Target, an acetyltransferase from Bacillales: MQIKKGTNKFYVGEDENNFLAQMTYVPSGEGMIIIDHTEVSDELRGQHVGKDLVEAGVTYARENNLKIVPLCPFAKSVFDKTPEYEDVLKN

Starting design, a 65-residue helical minibinder: SKWEKTYGLKKEHIDLLMEFAKTNSLEDFKKLGVQYLSPDMLKNVGDNLDIFLEYMYLRFRAGDQ

Predicted complex (target, then binder):
């Protein structure tokens, strides 16, 4: 499954408006992004797409010197379980 | 809505919080809004509570459902 970047989101699907899964974020100034929503269609259930979306966000944050606030409960759970992402976690 | 599905807010409270956001300052919204967060939500946001309340305020004022 290929993760693509759209406007303030990462997604899986035909395009950013016709997706099977997405993770959205809000730029928040001071070099910070807030992950505020994650959704995965039933068609992709059980394929770890949600974790792959978070990983794409982490890679993006590293490449752009950003920190992440994982407000979305799913994204927070991934960060809580993944010590390797601490470098981009806003505290 | 994402407010229900992602954040577990009750439908009856979403309408009230949207009205609070439109009619109150950010500071007053934070004081009012925290009262509608469940114990599970408070645990989940942890140290990000202030950021979450500000996020809610801005999105509700923008009409985000």
């Amino acid at each position: 499954m290929q993760i693509k970047k759209g406007t303030n989101k990462f997604y899986v699907g035909e395009d950013e408006n016709n997706f099977l899964a997405q993770m959205t974020y809000v730029p928040s100034g001071e070099g910070m992004i807030i992950i505020d929503h994650t959704e995965v269609s039933d068609e992709l259930r059980g394929q770890h797409v949600g974790k792959d979306l978070v990983e794409a966000g982490v890679t993006y944050a590293r490449e752009n010197n950003l920190k992440i606030v994982p407000l979305c409960p799913f994204a927070k759970s991934v960060f809580d379980k993944t010590p390797e992402y601490e470098d981009v976690l806003k505290n | 809505s994402k407010w229900e599905k992602t954040y577990g807010l009750k439908k009856e409270h979403i309408d009230l919080l949207m009205e609070f956001a439109k009619t109150n300052s950010l500071e007053d919204f934070k004081k009012l809004g925290v009262q509608y967060l469940s114990p599970d939500m408070l645990k989940n946001v942890g140290d990000n509570l202030d950021i979450f309340l500000e996020y809610m305020y801005l999105r509700f004022r923008a009409g985000d459902q």

The site takes in target strand residues D36, H37 and V69, target loop residues L71 and C72, and target helix residues P73 and K76. Residues not marked as the target's belong to the binder. Every structure and binding outcome here is predicted, and none is measured.

From the binder's first helix, K2 forms a salt bridge with target D36, T6 hydrogen-bonds to target H37, and Y7 bonds to the backbone of target D36 while lying against target L71, C72 and P73. N44, in the fourth helix, meets target P73 and K76. Loop residue N48 and fifth-helix I51 touch target V69. Further along that helix, F52 and Y55 rest on target L71, and Y55 also hydrogen-bonds to target D36.

With T6S and N44M in place, the target is predicted to be engaged far worse than by the starting design. Serine keeps the hydrogen bond to target H37 but, lacking threonine's methyl group, loses target C72. Methionine touches target P73 but not K76, and N48 comes away from target V69. Either edit could be responsible, and the starting design remains the parent, the best design so far.

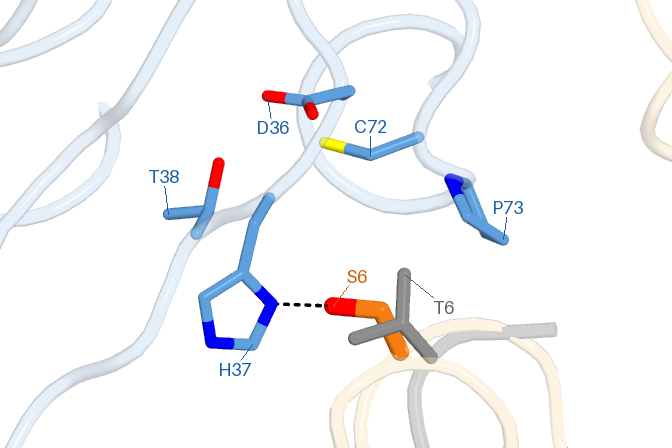
T6S near target D36, H37, C72 and P73, with the old side chain in gray, the new one in orange and target residues in blue. Dashes in these pictures mark polar contacts in a single prediction; the text counts only contacts that most of the models share.

Mutant V34I is predicted to be affinity-preserving. Position 34, in the binder's third helix, has no steady contact with the target as either valine or isoleucine, so the extra carbon seems to matter little. The edit is not carried forward.

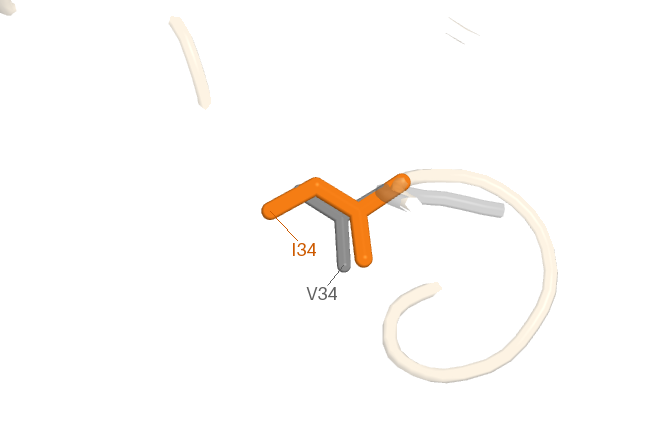
V34I, with no target residue close enough to be drawn.

Think of V45A as a predicted upgrade to binding. Neither side chain at this fourth-helix position holds a contact with the target, so direct contacts do not explain the gain. A smaller residue may let the helix settle differently, since the neighboring N44 now hydrogen-bonds to the backbone of target L71. This mutant becomes the parent.

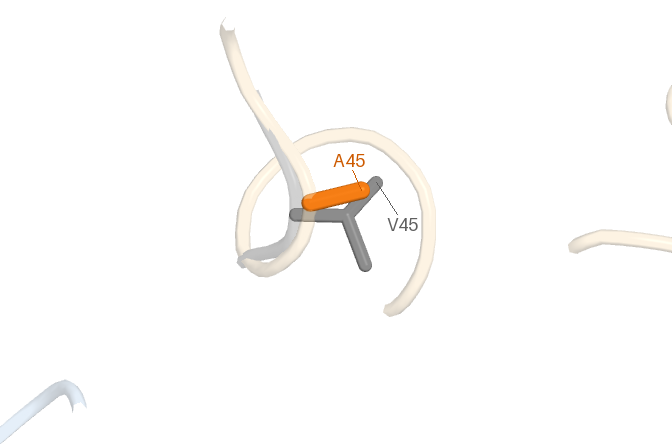
V45A, with no target residue near enough to appear.

The binder is altered by K2R and N44V, and its modelled grip on the target loosens. Arginine keeps lysine's salt bridge to target D36 and its contact with target H37. Valine touches target P73 and K76, but its side chain cannot make asparagine's bond to the backbone of target L71. Elsewhere, R59 gains a salt bridge to target D36 and Y7 loses target C72. The parent stays.

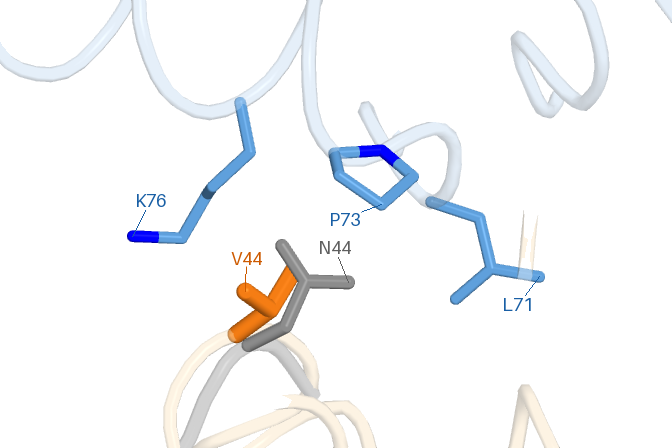
N44V beside target L71, P73 and K76.

The N44V single mutant is expected to bind the target worse than the parent. Again the backbone bond to target L71 goes, target K76 comes into reach, and Y7 leaves target C72. Valine is therefore enough to cause a decline in this parent without K2R, perhaps because its new contact does not repay those lost. The edit is set aside.

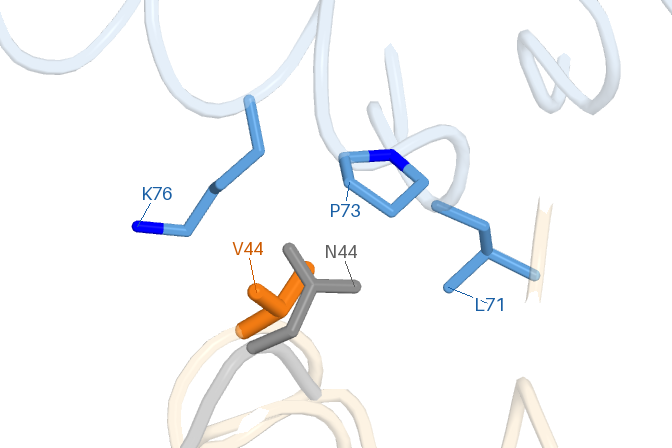
N44V with target L71, P73 and K76 around it.

With N44Q in place, predicted engagement of the target is far worse than the parent's. Glutamine offers the same amide on a chain one carbon longer. It still touches target P73 but misses the backbone of target L71, which suggests that reach and fit matter here beyond the functional group. The parent keeps N44.

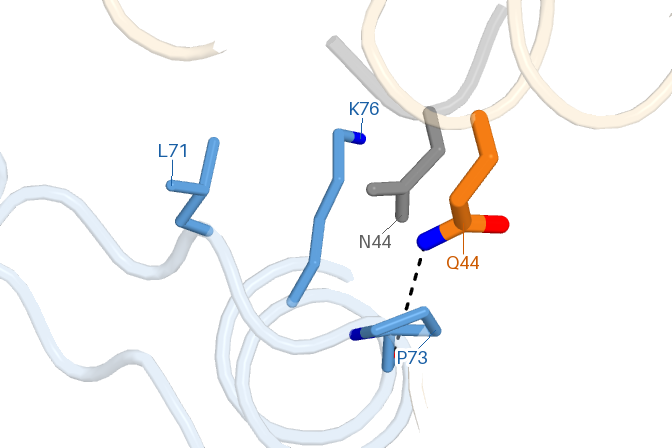
N44Q next to target L71, P73 and K76.

The mutant carrying K2H and F52L is computed to be affinity-preserving. Histidine trades the salt bridge with target D36 for a hydrogen bond to target H37, while R59 picks up a bridge to target D36, possibly in compensation. Leucine still covers target L71. T6 loses target C72 and N44 loses target L71 and P73, with no clear net cost. Neither edit is kept.

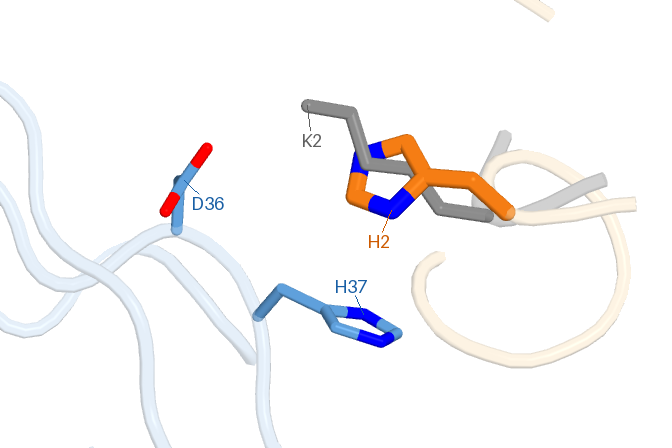
K2H alongside target D36 and H37.

T6K amounts to a large downgrade in predicted binding. Threonine hydrogen-bonds to target H37 and touches target C72, whereas the lysine mutant cannot be placed reliably on the target. A long, charged chain probably does not fit where a compact hydroxyl-bearing one sits. The parent is unchanged.

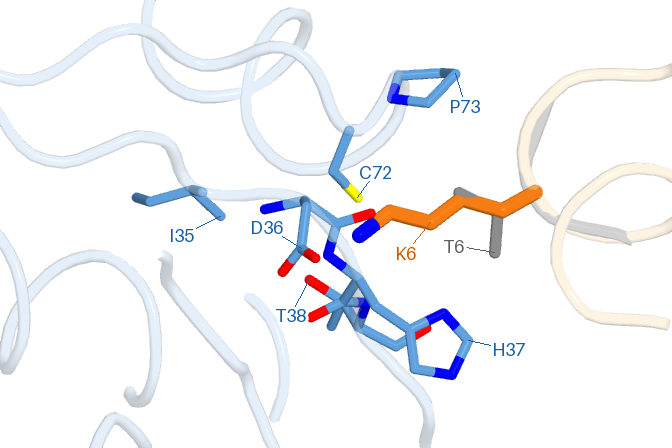
T6K laid onto the parent's pose, near target D36, H37, T38 and C72.

The binder is altered by Y7F, L37V and N44V, and its predicted grip tightens. Without tyrosine's hydroxyl, F7 gives up the backbone bond to target D36. It lies against target D36 and L71 and leaves target C72 and P73. V44 meets target P73 and K76, while loop residue V37 has no steady contact. M41 now reaches target L71, and Y55 reaches target I34.

Because N44V alone is unfavorable, the other edits either outweigh it or change its setting. Broader nonpolar packing may be replacing the lost hydrogen bonds, but no single edit can take the credit. All three enter the new parent.

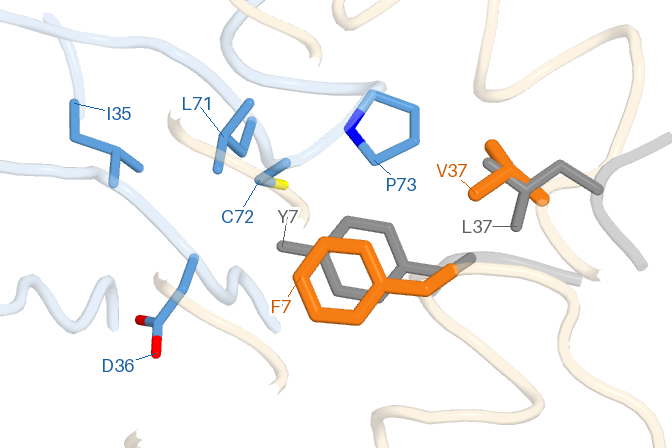
Y7F and L37V, shown with target D36, L71, C72 and P73.

The F7I and M41V mutant is expected to bind far worse. In the parent, both F7 and M41 touch target L71, and after the edits no dependable bound arrangement emerges. Isoleucine and valine branch close to the backbone and plausibly lack the reach to cover that leucine, though their effects are not separated. Both edits are dropped.

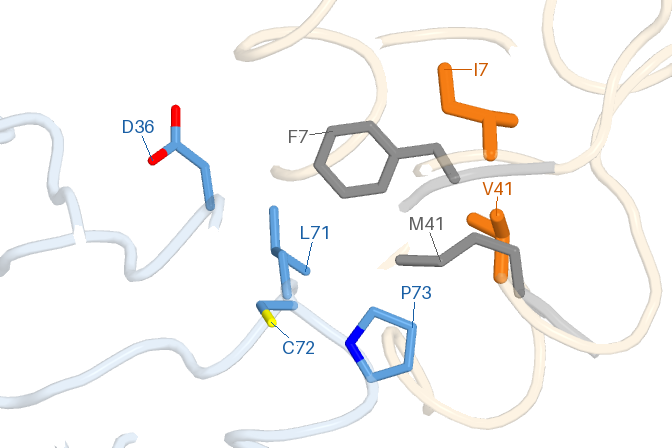
F7I and M41V laid onto the parent's pose, by target D36, L71, C72 and P73.

With W3M and A62R in place, the target is predicted to be engaged better than by the parent. Position 3 in the first helix and position 62 in the fifth make no steady target contact before or after. K2 adds close packing against target D36, but that offers little explanation and does not show which edit helps. Both pass into the new parent.

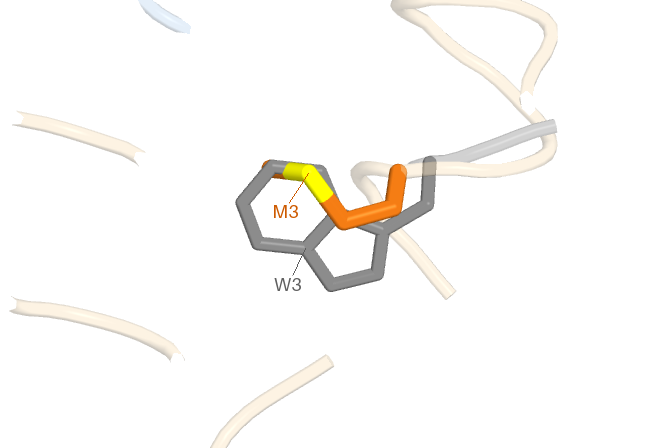
W3M, with no target residue within drawing distance.

The mutant combining F7Y, L32F and V44H is predicted to be strongly affinity-lowering. Tyrosine recovers its bond to the backbone of target D36, histidine touches target P73 but not K76, and F32 in the third helix makes no steady contact. Meanwhile K2 loses its packing against target D36, M41 leaves target L71 and Y55 leaves target I34. The restored hydrogen bond apparently cannot offset the other changes, and the parent stands.

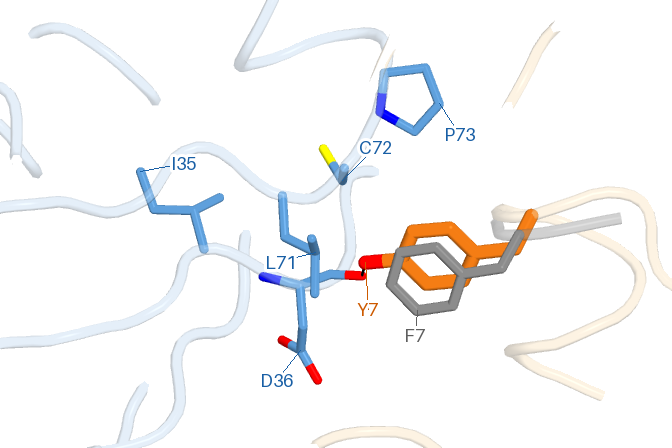
F7Y among target I35, D36, L71, C72 and P73.

Think of F7N, M41I and I51V together as a large predicted downgrade. The parent uses F7 and M41 against target L71, and I51 against target I34, V69 and K90. The mutant has no trustworthy placement. A small polar residue at 7 and shorter reach at 41 and 51 probably thin the nonpolar surface, but the blame cannot be divided. None is retained.

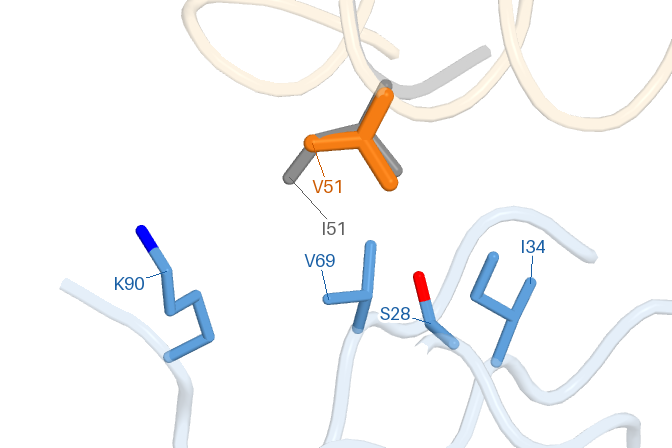
I51V laid onto the parent's pose, near target I34, V69 and K90.

The binder is altered by F7K and V44Y, and its computed grip loosens greatly. No convincing complex is found. Lysine puts a charge where the phenyl ring covers target L71, and tyrosine puts a large ring where valine fits against target P73 and K76. Either could disrupt the interface, and the parent is kept.

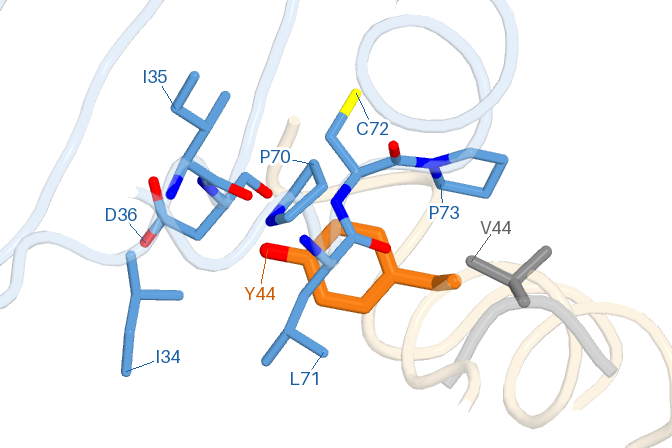
V44Y laid onto the parent's pose, with target D36, P70, L71, C72 and P73.

The M41V and I51W mutant is expected to bind far worse. Its position on the target is uncertain, so only the old contacts offer clues. Valine may fall short of target L71, while tryptophan may be too bulky for isoleucine's place among target I34, V69 and K90. Neither edit goes forward.

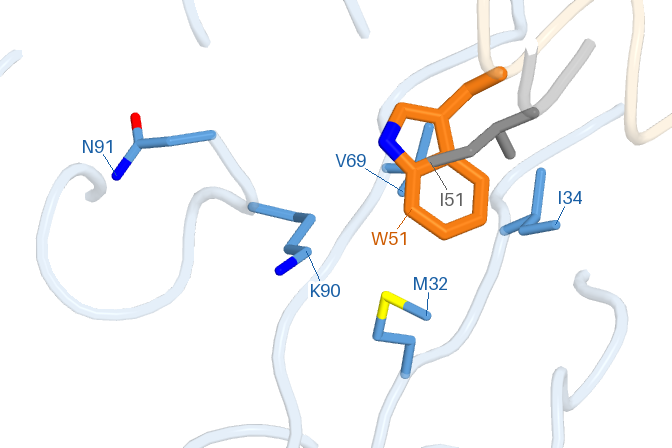
I51W near target M32, I34, V69 and K90.

With K2L in place, the modelled binder engages the target about as well as the parent does. In the parent, K2 hydrogen-bonds to target T24, forms a salt bridge with target D36 and touches target H37. Leucine keeps only the last of these. The lysine's polar contacts thus seem to add little, as is common where water competes for them. The parent retains K2.

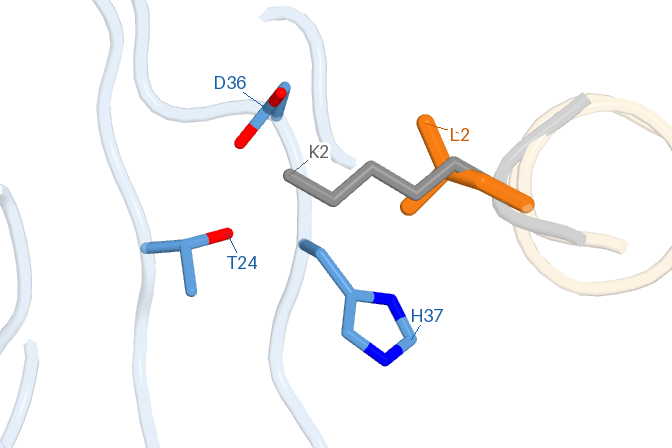
K2L beside target T24, D36 and H37.

Mutant F52I is computed to be strongly affinity-lowering. F52 rests on target L71, and with isoleucine there the binder finds no reliable seat. Leucine keeps that contact in an earlier parent, alongside K2H, so an aromatic ring may not be essential. Shape is a likelier cause, as isoleucine branches nearer the helix backbone. F52 stays.

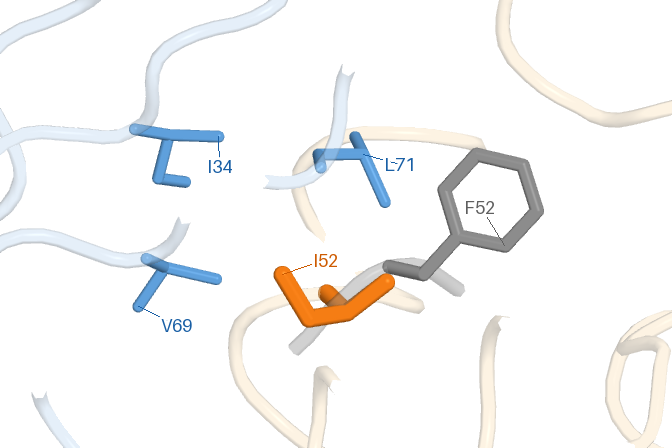
F52I with target I34, V69 and L71.

Taken together, K2Y and Y55H are a large downgrade to predicted binding. Y2 bonds to the backbone of target D36 in place of lysine's polar contacts. H55 still touches target D36 and L71, but loses tyrosine's hydrogen bond to target D36 and its reach to target V26 and I34. T6, F7 and M41 also come away from target C72, D36 and L71, respectively. The tolerance of position 2 elsewhere points toward Y55H, without isolating it. Both edits are discarded.

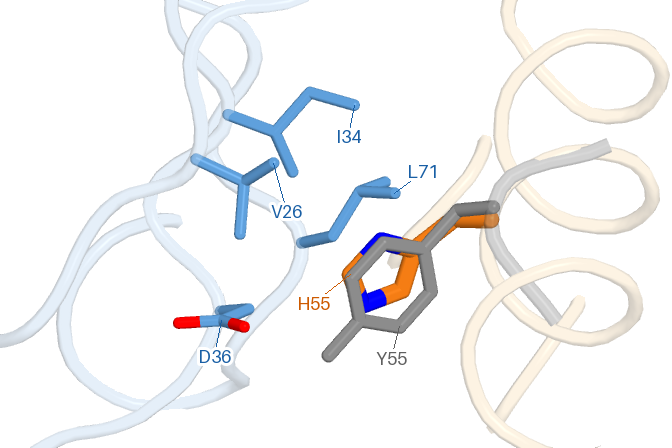
Y55H near target V26, I34, D36 and L71.

The binder is altered by K2T, T6R and V44E, and its predicted grip becomes far looser. T2 and E44 hold no steady contact, while R6 bonds to the backbone of target D36 and L71. The binder shifts on the site, bringing L58 against target V26 and S28 and R59 into a salt bridge with target D36. F7 loses target D36 and L71, and M41 also leaves target L71. The new contacts appear to be a poor exchange for that packing, and the parent stays.

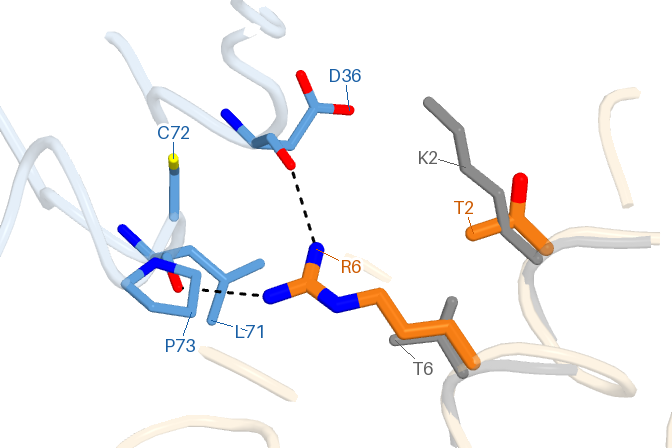
T6R and K2T with the parent laid onto the new pose, near target D36, L71, C72 and P73.

The best design overall carries W3M, Y7F, L37V, N44V, V45A and A62R. It is predicted to bind far better than the starting design, with a confidently modelled interface.

Final design: SKMEKTFGLKKEHIDLLMEFAKTNSLEDFKKLGVQYVSPDMLKVAGDNLDIFLEYMYLRFRRGDQ

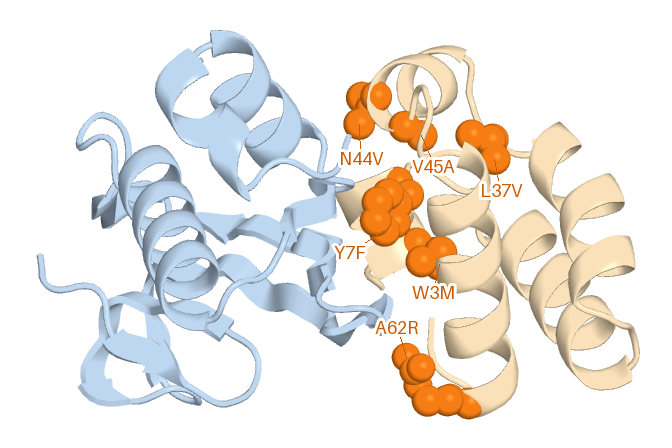
The whole final complex, with the target in pale blue, the binder in pale orange and side chains that differ from the start as orange spheres.

The predictions favor a binder that surrounds target L71 with nonpolar side chains: phenylalanine at 7, methionine at 41, phenylalanine or possibly leucine at 52, and tyrosine at 55, which also bonds to target D36 and reaches target V26 and I34. Around this center they favor threonine at 6 for target H37 and C72, and isoleucine at 51 for target I34, V69 and K90, with N48 also meeting target V69. Position 44 suits a compact residue against target P73 and K76, though valine is favored only after arriving with Y7F and L37V. Position 2 is permissive despite its salt bridge, and positions without direct contact, such as 45, are worth exploring.

The clearest things to avoid are lysine at 6, glutamine at 44 and isoleucine at 52, each of which sharply lowers predicted binding alone. On the weaker evidence of combined edits, the predictions also disfavor nonaromatic residues at 7, valine or isoleucine at 41, long or bulky residues at 44, a change of size at 51 and histidine at 55. They give no support to adding a hydrogen bond or salt bridge at the expense of the packing around target L71.